The target is a type II toxin-antitoxin system VapC family toxin.

Target sequence: MLDASAVIAWLKDEPGAALVDLALEGVGRAVISTVNLAEVMSFAAQAGQQTEEIMGLLRETGLAFLPLSTTQARRIGDLRPLTASAGLSLGDRACLALGQELGAQVLTTDRVWADLELSGLMVKLLR

Starting binder: SGSERERAKQREIERLKARIAELSRQLMQLLEDKASAVPGAGEKYEAVLAEYRVVKRQLKAVRAQ

Structure prediction before any mutation:
Amino acid sequence: MLDASAVIAWLKDEPGAALVDLALEGVGRAVISTVNLAEVMSFAAQAGQQTEEIMGLLRETGLAFLPLSTTQARRIGDLRPLTASAGLSLGDRACLALGQELGAQVLTTDRVWADLELSGLMVKLLR
Amino acid sequence: SGSERERAKQREIERLKARIAELSRQLMQLLEDKASAVPGAGEKYEAVLAEYRVVKRQLKAVRAQ
Repeated sequence: MLDASAVIAWLKDEPGAALVDLALEGVGRAVISTVNLAEVMSFAAQAGQQTEEIMGLLRETGLAFLPLSTTQARRIGDLRPLTASAGLSLGDRACLALGQELGAQVLTTDRVWADLELSGLMVKLLR
Repeated sequence: SGSERERAKQREIERLKARIAELSRQLMQLLEDKASAVPGAGEKYEAVLAEYRVVKRQLKAVRAQ
């Protein structure tokens, strides 16, 4: 699955975009939490893009948008004491909660995530 | 042989993935061009999007072989 930083790197053709291309066209279906999608939409709007057009392009890639569930909301809460020293945002914890729920590999540009020792979580750095 | 057929299939998959990545970059640039009112960007976007959809269908078909 992808966090907001991964999708933004892909949109801007920044370092790591090629690994995101591989994930989008890989054997499993790539996913993003709608919390992180909201962060991507906020970035696109700030850059002067039409968010509906950016969302349309992301849909054409086959990226699945998964709504935040109440079970994920509880996991986000449980993650706070485990990630407090790392300074992870609510959106970061939403991404990790979804990754734990699915047993999915999480792609991110954030090195801090790679140092976390969280149950059922696999992190791949894009850089 | 079966090994050669499987290697040829994998080469085709990688070719199609590379083309998809290239078309994706064009689509992203064309959305930026549309936002900047570049003449013809909308029409080019639709044309490149049509090719993108074709190539993704081809990749799906190759994988199903």

Nothing here was measured in a laboratory: the structures and all changes in binding are computed predictions.

## Round 1: position 25

What happens if the binder's Arg25, which rests against the target's Asp13 from the first helix, mutates to Leu? Computed binding goes down steeply, and the variant cannot be placed reliably on the target. Leucine has no charge to offer an acidic neighbor, which may explain the loss. The starting design stays.

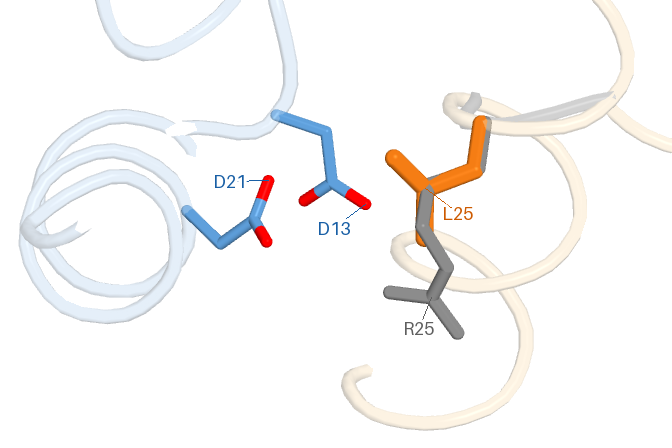
Arg25 to Leu, laid onto the earlier pose near target Asp13 and Asp21, with the old side chain gray, the new one orange and target residues blue. Dashes in these pictures mark polar contacts in a single prediction; the text goes by what most predictions agree on, which may be fewer bonds.

## Round 2: position 3

The binder's Ser3, at the start of the first helix, makes no lasting contact with the target. Does mutating it to Arg matter? The variant ranks far worse, with no dependable binding position, and is dropped. Contacts do not explain this. The starting pose may simply be easy to upset, a reason to read similar losses cautiously.

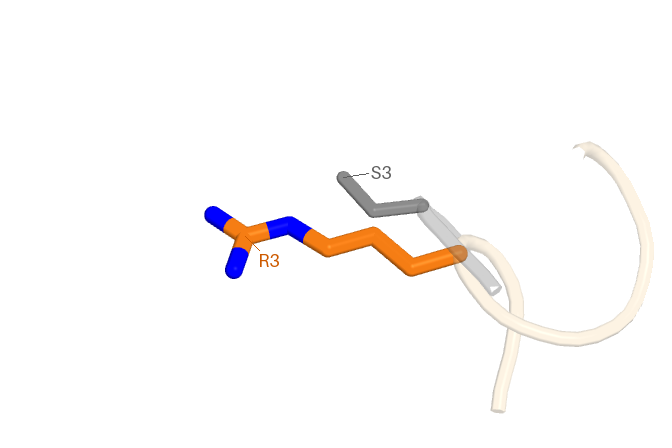
Ser3 to Arg, laid onto the earlier pose, with no target residue close enough to draw.

## Round 3: position 52

In the binder's second helix, Tyr52 lies against the target's Glu60. What does Tyr52 to Gln do? Predicted affinity falls sharply, and the binder's placement becomes uncertain. A flexible amide probably cannot supply the broad, flat surface of the tyrosine ring. Tyr52 remains.

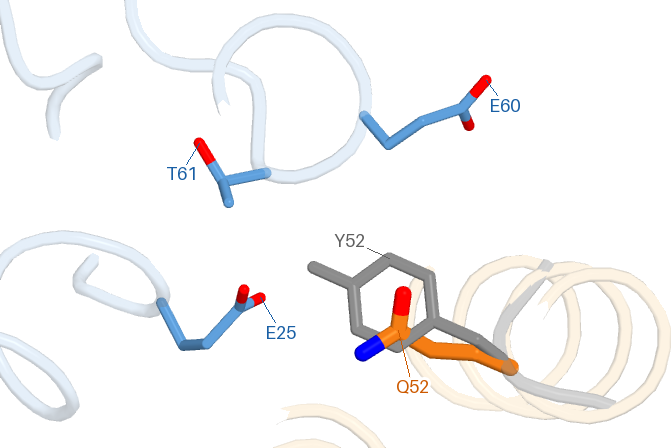
Tyr52 to Gln, laid onto the earlier pose near target Glu25, Glu60 and Thr61.

## Round 4: position 31

How does Leu31 to Phe fare, where the first helix of the binder meets the target's Glu53 and Leu57? It ranks far worse, and no trustworthy arrangement of the pair emerges. Both side chains are hydrophobic, so shape is the likely issue: a rigid ring may not fit where the branched leucine does. The mutation is discarded.

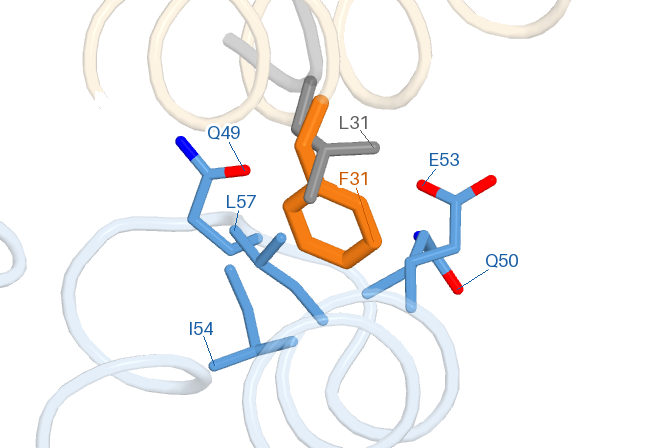
Leu31 to Phe, laid onto the earlier pose near target Gln49, Gln50, Glu53, Ile54 and Leu57.

## Round 5: position 52

What about Tyr52 to His, at the binder position beside the target's Glu60? Computed binding goes far down, again without a reliable pose, so tyrosine stays. Histidine is aromatic, but like glutamine it is smaller and more polar than tyrosine. Together the two results suggest that this spot needs more than just a ring or a hydrogen-bonding group.

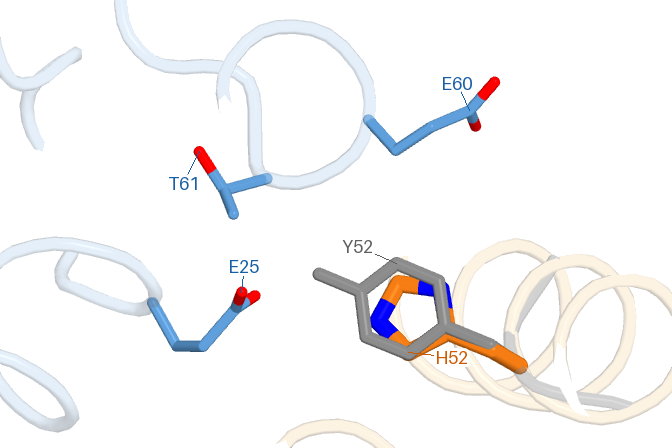
Tyr52 to His, laid onto the earlier pose near target Glu25, Glu60 and Thr61.

## Round 6: position 35

The binder's Ala35, late in the first helix, only grazes the target's Gly48 and Gln49. What follows from Ala35 to His? Predicted affinity falls a long way, and where the binder sits is left in doubt. There may be too little room for a ring next to this target loop. The starting design is still the best design so far.

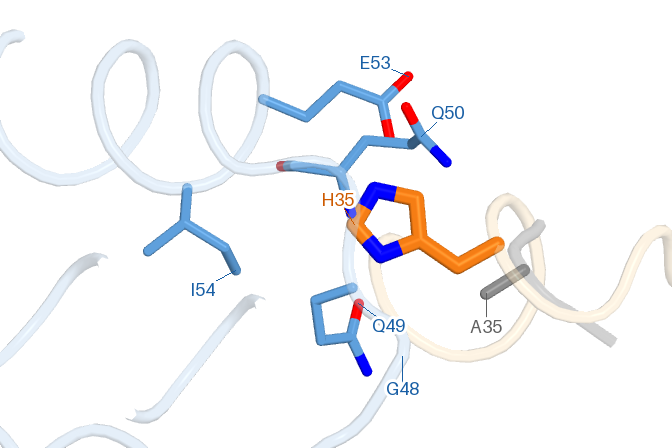
Ala35 to His, laid onto the earlier pose near target Gly48, Gln49, Gln50, Glu53 and Ile54.

## Round 7: position 17

Lys17, in the binder's first helix, leans on the target's Glu25. What is the effect of Lys17 to Ile? The design ranks far better and becomes the best design so far. Ile17 still touches Glu25, and farther along the helix Leu31 gains contact with the target's Ile54. The lysine had formed no salt bridge here, so a compact hydrophobic group may suit the carbon portion of the glutamate better.

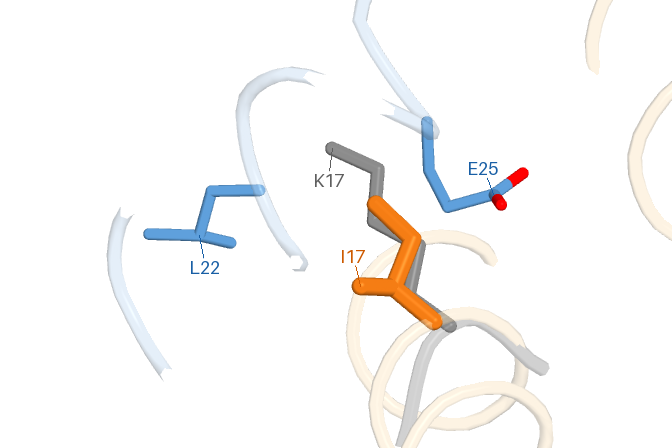
Lys17 to Ile, with target Leu22 and Glu25.

## Round 8: position 32

What if Glu32, a first-helix binder residue that just brushes the target's Gln49, mutates to Arg? Computed binding goes up, and the mutation is carried forward alongside Ile17. Arg32 donates a hydrogen bond to the backbone of the target's Leu11, while the binder's Ala35 settles against Gln49. Arginine's reach and its hydrogen-bond donors, which glutamate lacks, probably account for the gain.

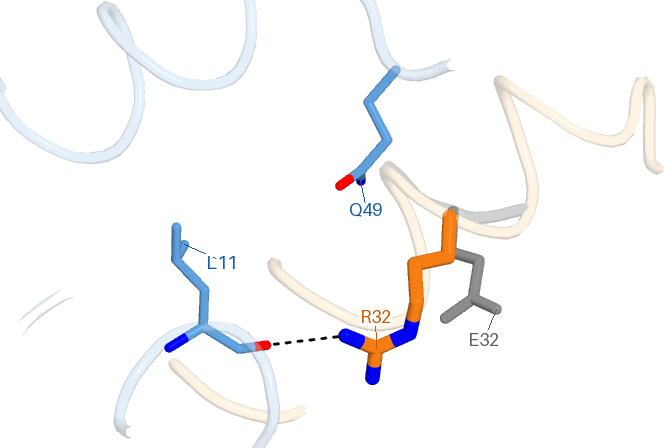
Glu32 to Arg, with target Leu11 and Gln49.

## Round 9: position 53

The binder's Arg53 forms a salt bridge from the second helix to the target's Glu60. How does the design respond to Arg53 to Leu? Predicted affinity falls steeply. Leu53 hardly reaches Glu60, and the binder's Lys56 no longer lies snugly against the target's Glu25. The missing charge pair is the likely cause, and Arg53 is retained.

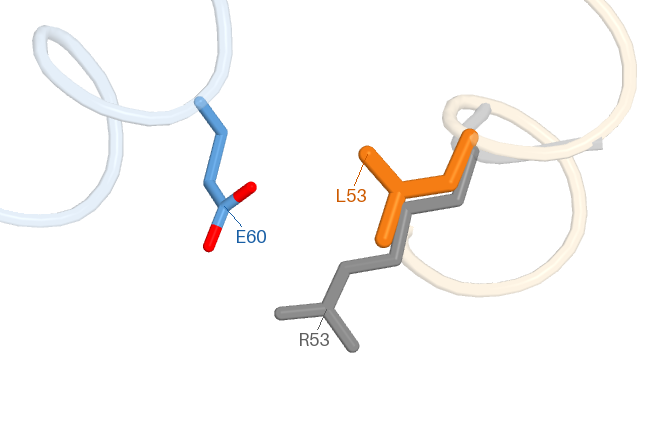
Arg53 to Leu, with target Glu60.

## Round 10: position 53

And if the same Arg53, partner of the target's Glu60, mutates to Pro? This variant ranks worse and is set aside. Pro53 keeps no regular contact with the target. Binder residues Leu31, Ala35 and Lys56 lose their close fit with Ile54, Gln49 and Glu25 respectively, while binder Ser24 meets Trp10 and Tyr52 meets Thr61.

Both replacements remove the salt bridge, which plausibly explains both losses. Why proline, usually disruptive in a helix, costs less than leucine is unclear.

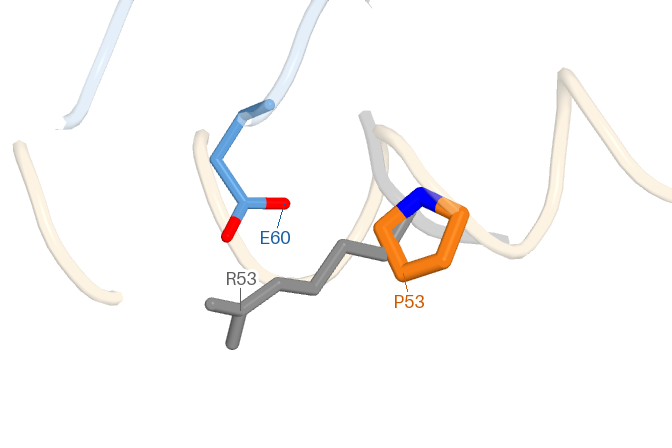
Arg53 to Pro, with target Glu60.

## Round 11: position 56

Lys56, in the binder's second helix, rests on the target's Glu25, forms a salt bridge with it and hydrogen-bonds to the backbone of Thr61. What comes of Lys56 to Arg? Computed binding goes down, so lysine stays. Arg56 keeps both polar links, adds a hydrogen bond to the Glu60 backbone and presses against Thr61, but no longer nestles against Glu25. That close fit may be worth more than an extra hydrogen bond.

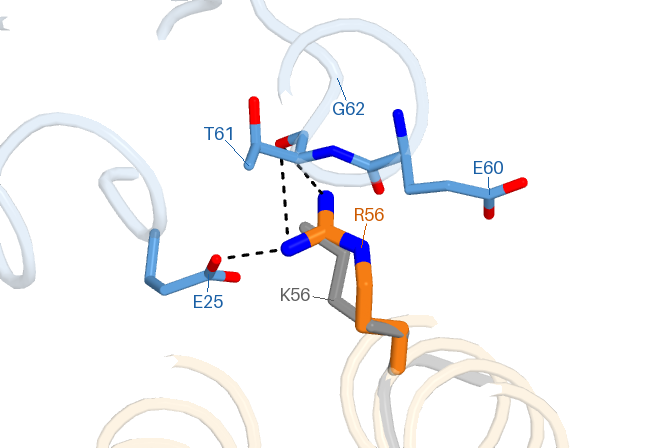
Lys56 to Arg, with target Glu25, Glu60, Thr61 and Gly62.

## Round 12: position 28

From the binder's first helix, Met28 covers the target's Trp10 and Leu11. Which way does Met28 to Lys move the design? Predicted affinity rises, and Lys28 joins Ile17 and Arg32 in the best design so far.

The lysine keeps both contacts and adds a hydrogen bond to the Trp10 backbone and a salt bridge with the target's Asp13. The binder's Arg32 now pairs with Asp13 too, while Arg25 gives up its contact with Asp13 and a salt bridge it had been making with the target's Asp21. Lysine probably suits this spot because its carbon chain stands in for methionine while its charged tip reaches polar partners.

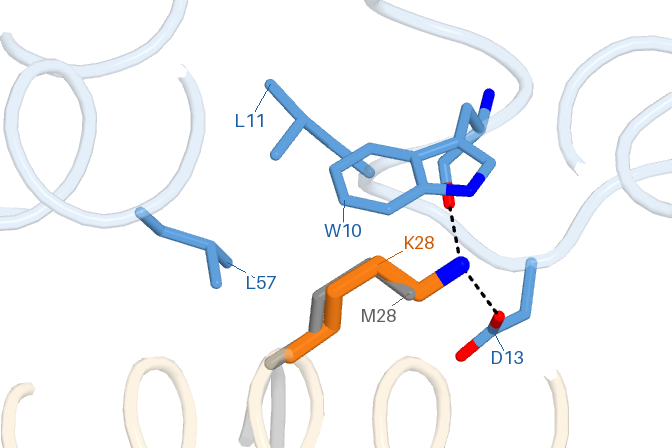
Met28 to Lys, with target Trp10, Leu11, Asp13 and Leu57.

## Round 13: position 56

The binder's Lys56 now lies against the target's Glu25 and Thr61, with its salt bridge and backbone hydrogen bond intact. What does Lys56 to Tyr bring? The design ranks worse, and the mutation is left behind. Tyr56 touches only Thr61. The binder's Arg63 gains a hydrogen bond to the backbone of the target's Gly26 and a contact with Val27, apparently too little to compensate. Tyrosine and arginine both lose the close fit against Glu25, which points to the value of lysine's slim shape as well as its charge.

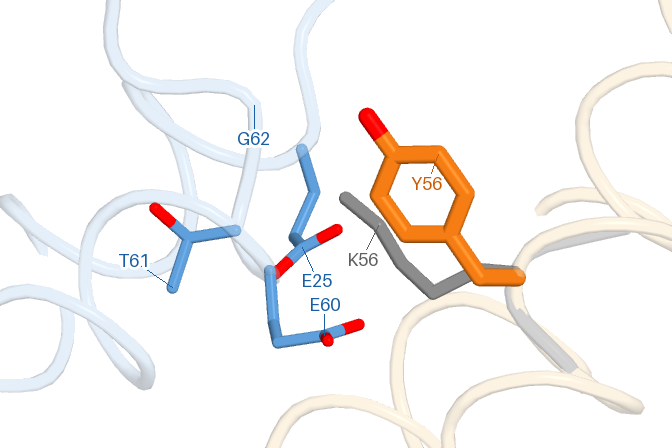
Lys56 to Tyr, with target Glu25, Glu60, Thr61 and Gly62.

## Round 14: position 17

The binder's Ile17 sits against the target's Glu25. Does Ile17 to Val, one carbon shorter, make a difference? Computed binding is essentially unchanged. Val17 keeps the contact, suggesting that either branched hydrophobic side chain serves here. The best design so far keeps Ile17.

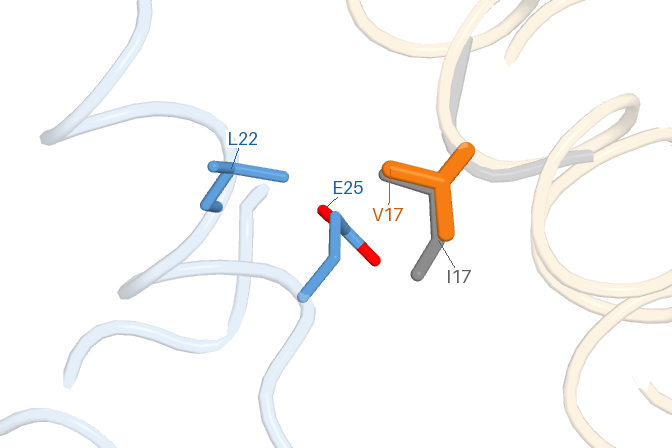
Ile17 to Val, with target Leu22 and Glu25.

## Round 15: position 24

What happens with Ser24 to Tyr, at a first-helix binder position that only skims the target's Trp10 and Asp21? The variant ranks about the same and is not adopted. Yet Tyr24 lies against the target's Trp10, Glu25 and Thr61 and hydrogen-bonds to Glu25, and the binder's Tyr52 gains a hydrogen bond to the Glu60 backbone. The contacts do not explain the flat result, though the cost of taking polar groups out of water could offset them.

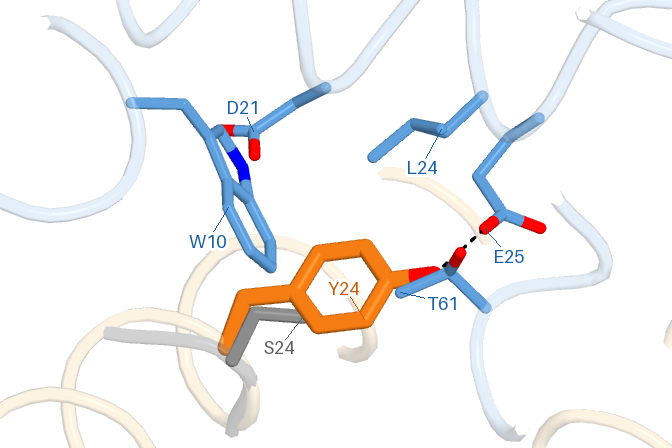
Ser24 to Tyr, with target Trp10, Asp21, Leu24, Glu25 and Thr61.

## Round 16: position 59

Leu59, in the binder's second helix, has only glancing contact with the target's Glu25. How does Leu59 to His turn out? Predicted affinity holds about level, and Leu59 stays. His59 fits against Glu25 and hydrogen-bonds to it, but that glutamate already pairs with the binder's Lys56, so another partner may add little.

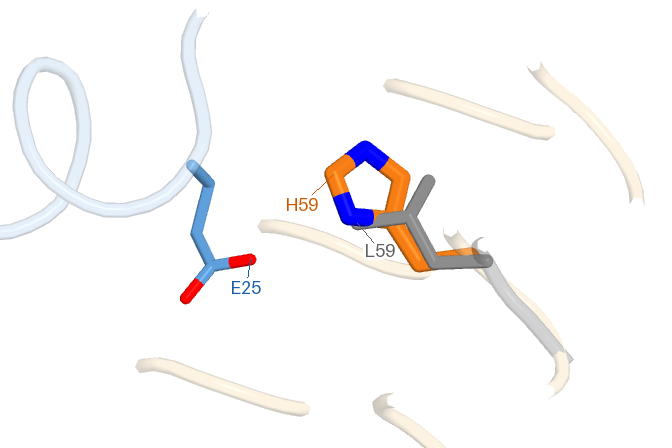
Leu59 to His, with target Glu25.

## What the target wants

The best design overall carries Lys17 to Ile, Met28 to Lys and Glu32 to Arg. It ranks far better than the start, and its interface is predicted with confidence.

Final binder: SGSERERAKQREIERLIARIAELSRQLKQLLRDKASAVPGAGEKYEAVLAEYRVVKRQLKAVRAQ

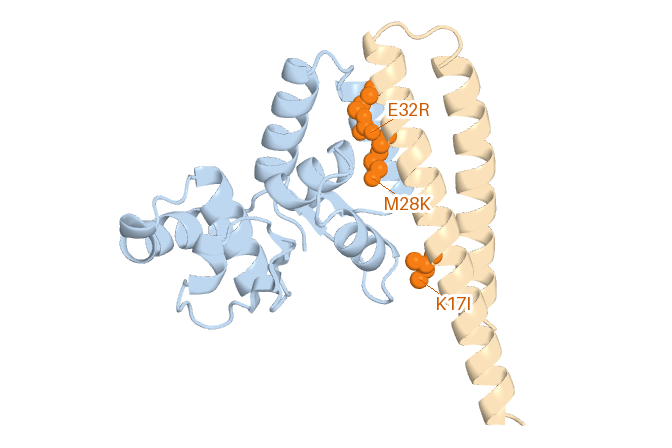
The whole final complex, with the target pale blue, the binder pale orange and the side chains that differ from the start as orange spheres.

Along the binder's first helix, the predictions favor a branched hydrophobic residue, Ile or Val, at position 17 against the target's Glu25. They favor long, positive side chains at 28 and 32, where Lys and Arg reach the backbone of the target's Trp10 and Leu11 and share Asp13. Leu31 suits the surface formed by the target's Glu53 and Leu57, and the small Ala35 suits Gln49.

In the second helix, they favor Tyr52 and Arg53 for the target's Glu60, and lysine specifically at 56 for Glu25 and Thr61. The binder's Ile20, Ala21, Leu27, Lys34, Leu49 and Arg63 also contribute contacts, but were never varied.

The predictions argue against removing the charge at 53, replacing Lys56 with something bulkier, shrinking Tyr52, or placing rings at 31 and 35. The last two cautions, like the losses at 3 and 25, rest on a starting design that may have been fragile. Extra contacts at 24 and 59 bring no clear computed gain. What this acidic surface appears to reward is a close fit, with positive charges that actually reach their partners.